Engineer: The target is an SHSP domain-containing protein from Bacillaceae: MKKKKQPQNQTLNFDLVEKWLENFFLDPLTSYFDQTQFQIDLYETEKQWIVEAILSEFEASEIKVFIEEKKLTISALQYPPTADQNKKMRSIEFPFLVTTQEVSAAFSNGILEIFISKTEKGSGKNRFITLP

The starting design is a 69-residue minibinder: SKEERAKVRAGKNLFRAIQRGAARGDVKREDVDAFLAVYDEILSDPNSSDFARRVMIRYYRVVVALLAQ

The two are predicted to dock like this:
Amino acid sequence: MKKKKQPQNQTLNFDLVEKWLENFFLDPLTSYFDQTQFQIDLYETEKQWIVEAILSEFEASEIKVFIEEKKLTISALQYPPTADQNKKMRSIEFPFLVTTQEVSAAFSNGILEIFISKTEKGSGKNRFITLP
Amino acid sequence: SKEERAKVRAGKNLFRAIQRGAARGDVKREDVDAFLAVYDEILSDPNSSDFARRVMIRYYRVVVALLAQ
């Protein structure tokens, strides 16, 4: 029995993801990290999930986005570092393999946007997402 | 759209301010008024996405519950 291919080939449970999104915003830990790190917002459209991070104190060159299996990590290191704050970081653990989806990013006006396609596939590999 | 996402973000920030105010027993009327304005704007716009409507309705229900306690 070869079962790994079918789950690996993305059985996206959109009802599960919708429930997860709703719970993300109500979780007290989300509010805590919004205040201590940076604010993240999650959006859903018909064709995409969209992650927005409010990083108005950073430049594009100071921001890195990494995806690893189900995890999306946003890191920002301000240069030159302040005396007590030299790095900000947050991770989002999705209920699906984000690496199997097409992912792109843009940064403008202090807002990082990360677009995760529901329909277009990515390489499946852990990777940094290029900021233009 | 970016404009819609910005409105939903504004609504979220106001929701969080109300939530913090409720925890302190000091909810500011201006925060509630501003939240309701964003809520009404999104819900009255026929072009608002289903997602934006659902999120704002969920925030609205929690705000009402917080103010009733």

Where does it sit?

Analyst: Binder helix 1 crosses target strands bearing Asp41, Tyr43, Glu52 and Glu113, and reaches the target's helical Ser31 and Asp34. Binder helix 3 meets target Tyr43 and Glu44, along with a helical stretch around target Glu18 and Glu22. All structures and binding outcomes here are computed predictions, not measurements.

Engineer: Before I order the binder mutation Arg9→Val, does it hurt binding?

Analyst: Yes, predicted binding suffers badly. Arg9, in helix 1, forms a salt bridge with target Glu52 and rests against target Asp41 and Ile54. Valine is short and uncharged, which probably explains the loss, though this candidate cannot be placed reliably.

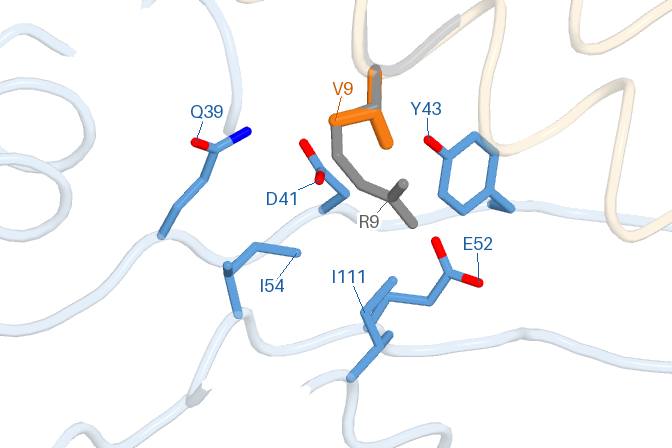
Arg9→Val laid onto the earlier pose, with the old side chain gray, the new one orange, and target residues including Asp41, Glu52 and Ile54 blue. Only one of the repeated predictions is pictured each time, with dashes for its possible hydrogen bonds; some don't hold up in repeat predictions, and the text doesn't count them.

Engineer: Assess whether Val8→Ile damages binding.

Analyst: It doesn't; predicted binding is stable. Both side chains lean from helix 1 onto target Tyr43, so the extra carbon seems to add little. Binder Lys12 loses its packing against target Asp41. The start remains the running best.

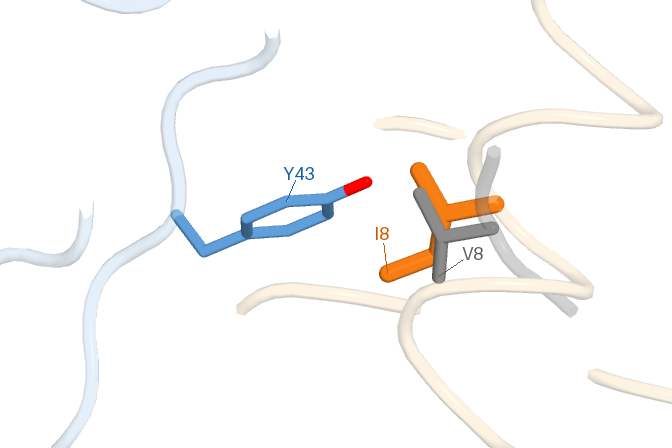
Val8→Ile beside target Tyr43.

Engineer: Suppose someone swaps in Lys2→Arg. Is that an upgrade?

Analyst: Yes, a predicted upgrade, and it becomes the running best. Either residue at this end of helix 1 pairs with target Glu113, and binder Lys12 again loses packing against target Asp41. No new contact explains the gain, but arginine's broad guanidinium group may hold the carboxylate better.

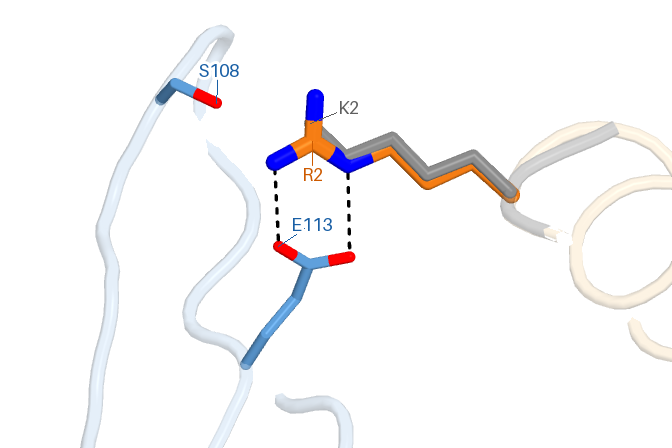
Lys2→Arg near target Ser108 and Glu113.

Engineer: True or false: Arg16→Pro impairs recognition of the target.

Analyst: True, predicted recognition is severely impaired. Arg16 lies against target Ser31 and forms a salt bridge with target Asp34. With proline, no dependable pose emerges. It lacks both a polar side chain and a backbone NH, so it may disrupt helix 1 as well as those contacts.

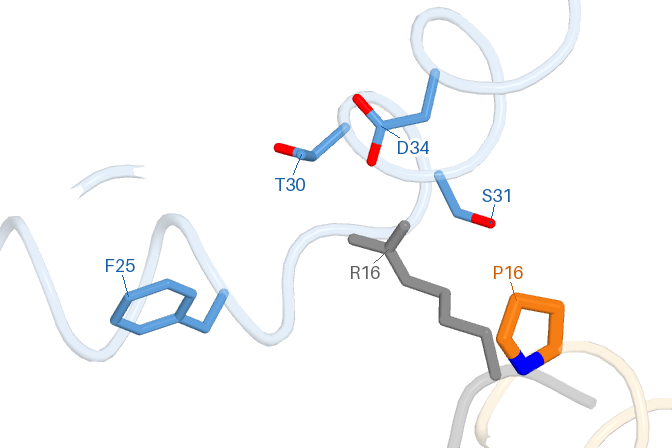
Arg16→Pro laid onto the earlier pose, near target Ser31 and Asp34.

Engineer: If Arg5→Val is adopted, is it worth keeping?

Analyst: No, modelled binding declines steeply. From helix 1, Arg5 bridges target Glu52 and Glu113 while lying along target Tyr43 and Ile50. The candidate has no trustworthy placement, plausibly because valine supplies neither the charge nor the reach.

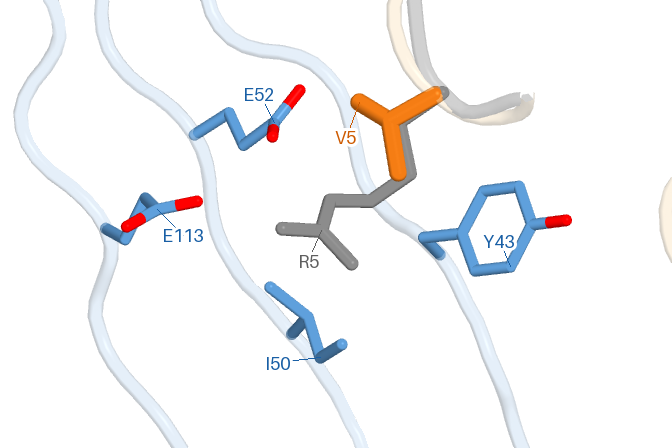
Arg5→Val laid onto the earlier pose, among target Tyr43, Ile50, Glu52 and Glu113.

Engineer: Is Asn13→Ile a stronger or a weaker candidate?

Analyst: Weaker, by prediction. Helix 1 trades a hydrogen bond to target Gln39 for simple packing, which probably suits that amide less. Nearby, binder Arg16 gains backbone hydrogen bonds to target Phe25 and Asp27 but gives up its salt bridge with target Asp34.

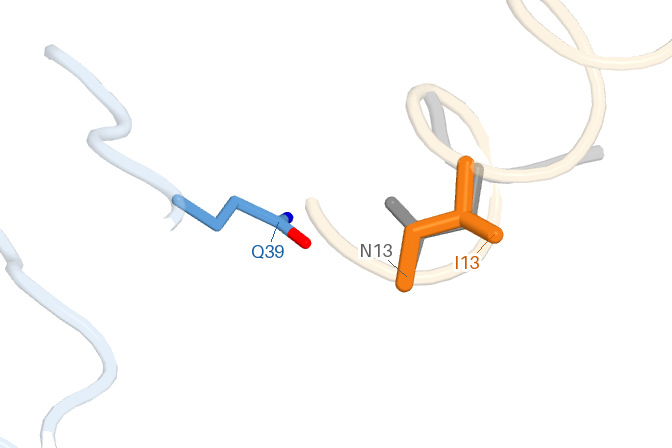
Asn13→Ile beside target Gln39.

Engineer: Before I order Arg2→Asn, Phe51→Leu and Arg58→Pro together, do they hurt binding?

Analyst: Yes, predicted binding suffers greatly. In the running best, Arg2 pairs with target Glu113, Phe51 touches target Tyr43 and Glu44, and Arg58 pairs with target Glu22. The candidate drops two charges and a ring, puts proline in helix 3, and finds no reliable pose. No single mutation can be assigned the blame.

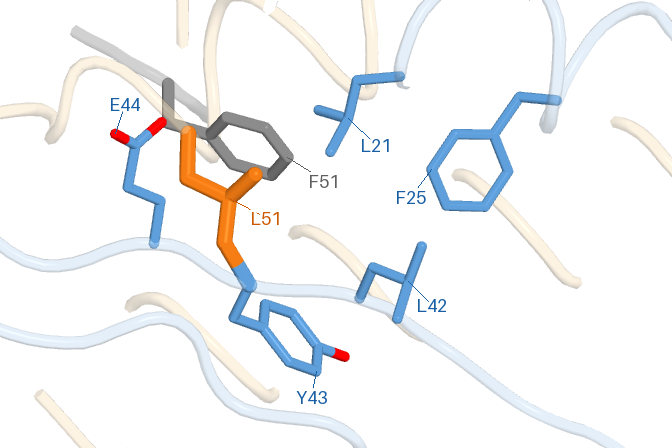
Phe51→Leu near target Leu42, Tyr43 and Glu44.

Engineer: Assess whether Ala52→Phe damages binding.

Analyst: It does; computed binding falls sharply. Binder Ala52 has no lasting target contact, whereas phenylalanine reaches target Tyr43. Other contacts rearrange, with binder Arg58 leaving target Glu22 and Leu26 for Glu18. The added bulk may force helix 3 into a poorer fit.

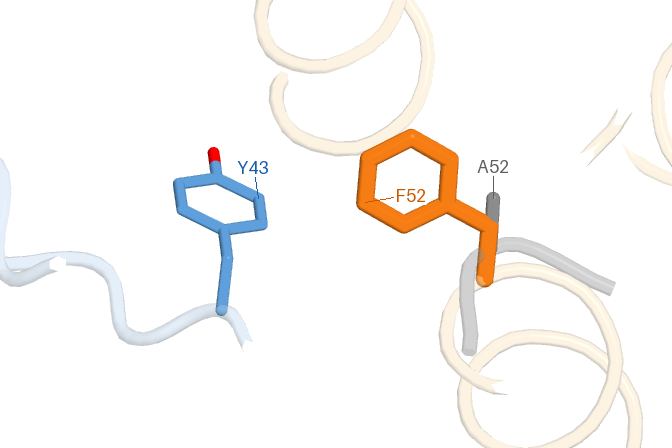
Ala52→Phe beside target Tyr43.

Engineer: Suppose Phe15→Trp goes in. Is that an upgrade?

Analyst: No, the prediction is more of a wash. Either ring on helix 1 covers target Leu26, so phenylalanine seems large enough. Binder Arg16 adds a hydrogen bond to the backbone of target Phe25 without evident benefit. Phe15 stays.

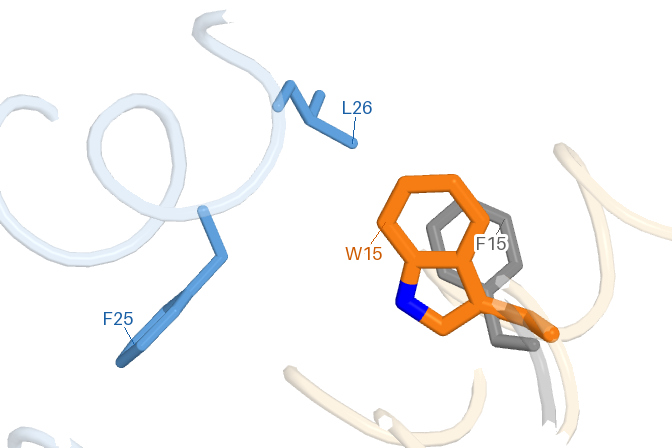
Phe15→Trp near target Phe25 and Leu26.

Engineer: True or false: Val8→Ile, now alongside Arg2, impairs recognition.

Analyst: False; predicted recognition stays steady. Isoleucine again just preserves valine's hydrophobic contact with target Tyr43. The running best still carries only Lys2→Arg.

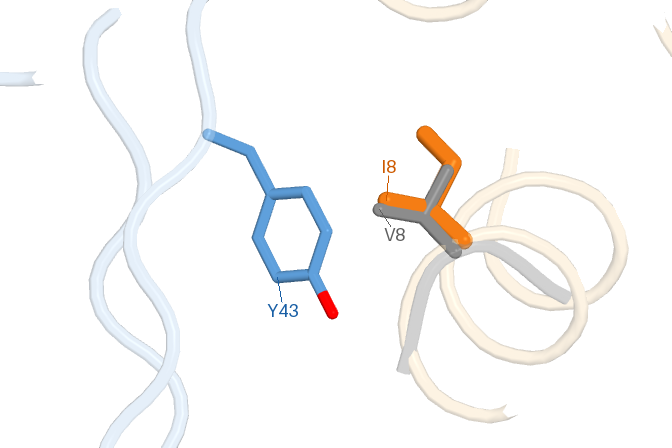
Val8→Ile next to target Tyr43.

Engineer: Is Arg5→Pro worth adopting?

Analyst: No, predicted binding drops heavily. Arginine's salt bridges to target Glu52 and Glu113 disappear, proline holds no consistent contact, and the binder sits differently. Helix strain may contribute, but valine also fares poorly here, pointing to the loss of arginine itself.

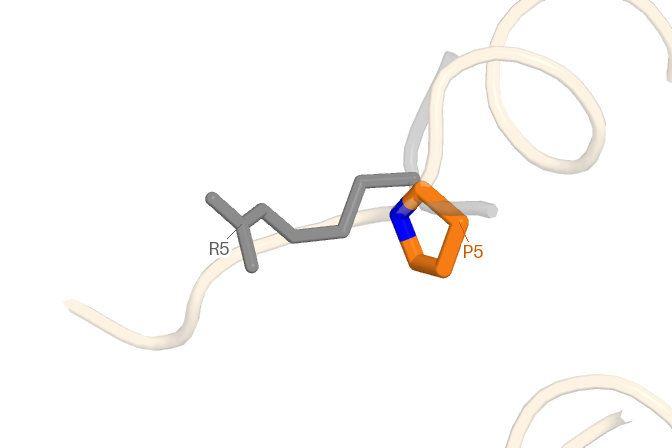
Arg5→Pro with the old binder laid onto the new pose and no target residue close enough to draw.

Engineer: Do Arg16→Gln, Phe51→Tyr and Tyr59→Leu together make a stronger or a weaker candidate?

Analyst: Stronger, the prediction suggests, and all three enter the running best. Gln16 stays against target Ser31 and replaces the salt bridge to target Asp34 with a hydrogen bond. Tyr51 keeps the ring contacts with target Tyr43 and Glu44 and adds a hydrogen bond to the backbone of target Leu42, presumably through its hydroxyl. Leu59 only grazes target Phe25, where tyrosine rests more fully.

Elsewhere, binder Gln19 and Val62 gain contacts with target Leu26, and binder Arg20 with target Ser31. The credit cannot be divided among the three mutations.

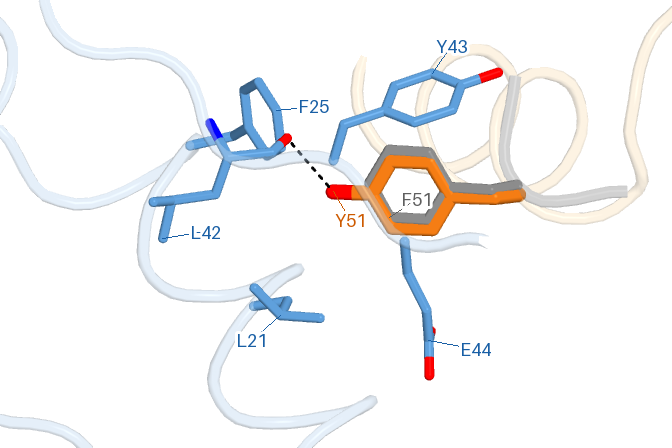
Phe51→Tyr among target Leu21, Phe25, Leu42, Tyr43 and Glu44.

Engineer: Before Glu4→Val, Asn13→Thr and Val55→His go on the order sheet together, do they hurt binding?

Analyst: Yes, binding is expected to suffer badly. Val4 loses glutamate's hydrogen bond and packing with target Tyr43, while Thr13 preserves the hydrogen bond to target Gln39. His55 still touches target Phe25 but is more polar than valine. Positions 4 and 55 are plausible causes, though neither is isolated.

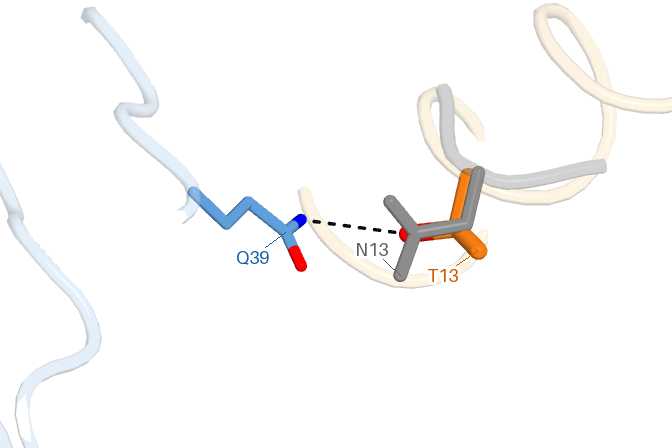
Asn13→Thr beside target Gln39.

Engineer: Assess whether Arg2→Val damages binding.

Analyst: It does; predicted binding is far weaker. The salt bridge to target Glu113 goes, and valine offers no stable contact in its place. Since lysine and arginine both make that bridge, this position appears to need a long, positive side chain.

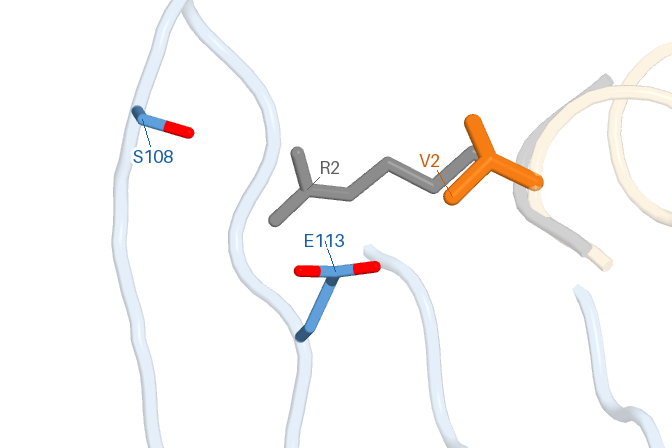
Arg2→Val near target Ser108 and Glu113.

Engineer: Suppose someone combines Phe15→Val, Tyr51→Glu and Val55→Phe. An upgrade?

Analyst: No, a large predicted downgrade. Val15 loses hold of target Leu26, Glu51 leaves tyrosine's partners for target Thr45, and Phe55 extends beyond target Phe25 to Asp41, Leu42 and Tyr43. The binder shifts, and its Arg2 parts from target Glu113. Moving the aromatic bulk around may unseat both helices, but the individual effects are entangled.

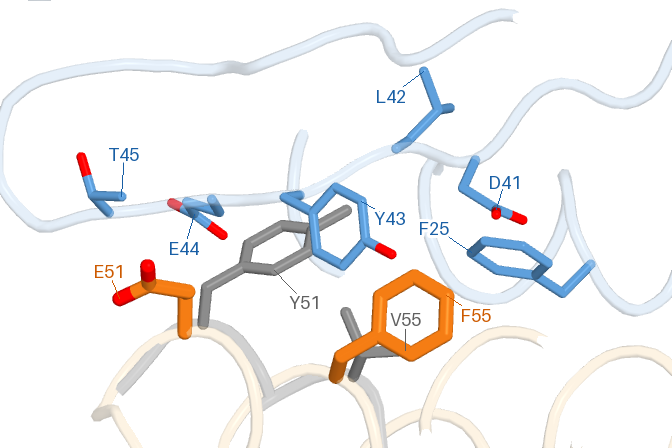
Tyr51→Glu and Val55→Phe near target Phe25, Tyr43 and Thr45, with the old binder laid onto the new pose.

Engineer: True or false: Tyr51→Lys impairs recognition.

Analyst: True, modelled recognition is greatly impaired. Lysine gains salt bridges with target Glu18 and Glu44, yet loses the packing against target Tyr43 and the backbone hydrogen bond to target Leu42. A ring apparently matters more here than charge pairing.

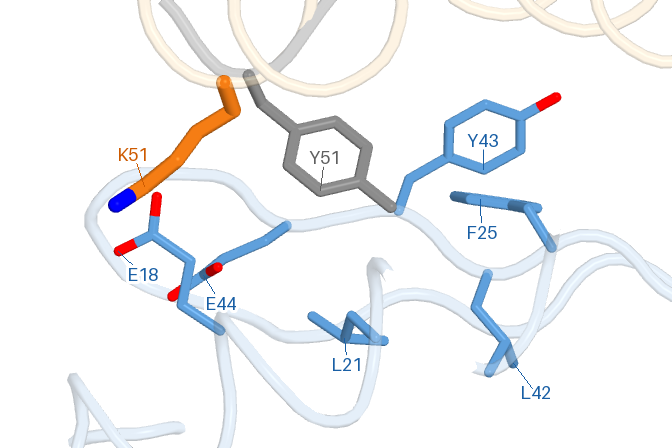
Tyr51→Lys near target Glu18, Leu42, Tyr43 and Glu44.

Engineer: If Arg58→Met is adopted, is it worth keeping?

Analyst: Yes, predicted binding improves, making this the running best. Arg58, in helix 3, pairs with target Glu22, hydrogen-bonds to target Asn23 and touches target Leu26. Methionine instead lies against target Glu22 and Phe25. Binder Lys12 also gains packing with target Phe24, and binder Tyr51 with target Leu42. A flexible, nonpolar chain may suit this partly hydrophobic helix better.

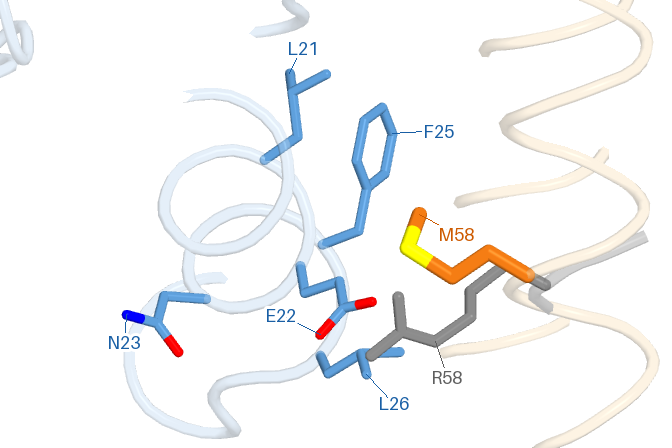
Arg58→Met near target Glu22, Asn23, Phe25 and Leu26.

Engineer: Is Leu59→Tyr a stronger or a weaker candidate?

Analyst: Much weaker, by prediction, so Leu59 stays. Leucine now sits against target Phe25. Restoring tyrosine keeps that contact and adds target Leu26, but binder Val55 loses target Phe25, binder Lys12 loses target Phe24, and binder Ser49 loses its hydrogen bond to target Tyr43. With its present neighbours, the larger ring may crowd helix 3.

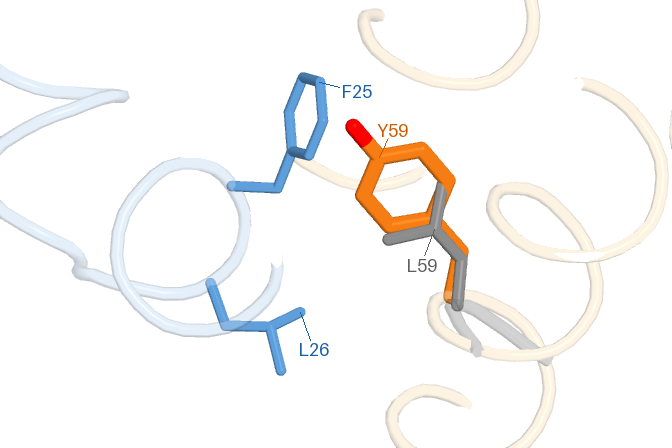
Leu59→Tyr beside target Phe25 and Leu26.

Engineer: Which design comes out best overall?

Analyst: The one carrying Lys2→Arg, Arg16→Gln, Phe51→Tyr, Arg58→Met and Tyr59→Leu. It has a confidently modelled interface and is predicted to bind far better than the start: SREERAKVRAGKNLFQAIQRGAARGDVKREDVDAFLAVYDEILSDPNSSDYARRVMIMLYRVVVALLAQ

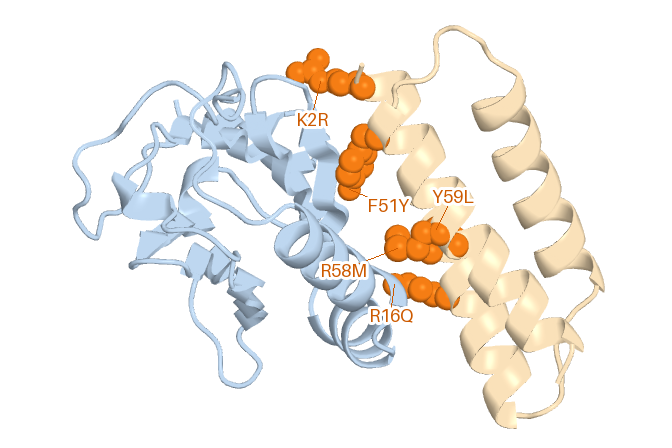
The final complex, with the target pale blue, the binder pale orange and side chains that differ from the start as orange spheres.

Engineer: What does this target want from a binder?

Analyst: On helix 1, the predictions favor arginines at positions 2, 5 and 9, facing target Glu52 and Glu113, and a hydrogen-bonding residue at 13 for target Gln39. Binder Lys12 and Gln16 engage target Asp34, though neither is assessed alone. Extra bulk at 8 or 15 brings no evident gain.

On helix 3, they favor an aromatic residue at 51, where tyrosine reaches the backbone of target Leu42, and nonpolar methionine at 58 and leucine at 59 against target Phe25. They argue against shortening those three arginines, placing proline in the contacting helices, putting a charge at 51, or adding a large ring at 52 or, in the final setting, 59.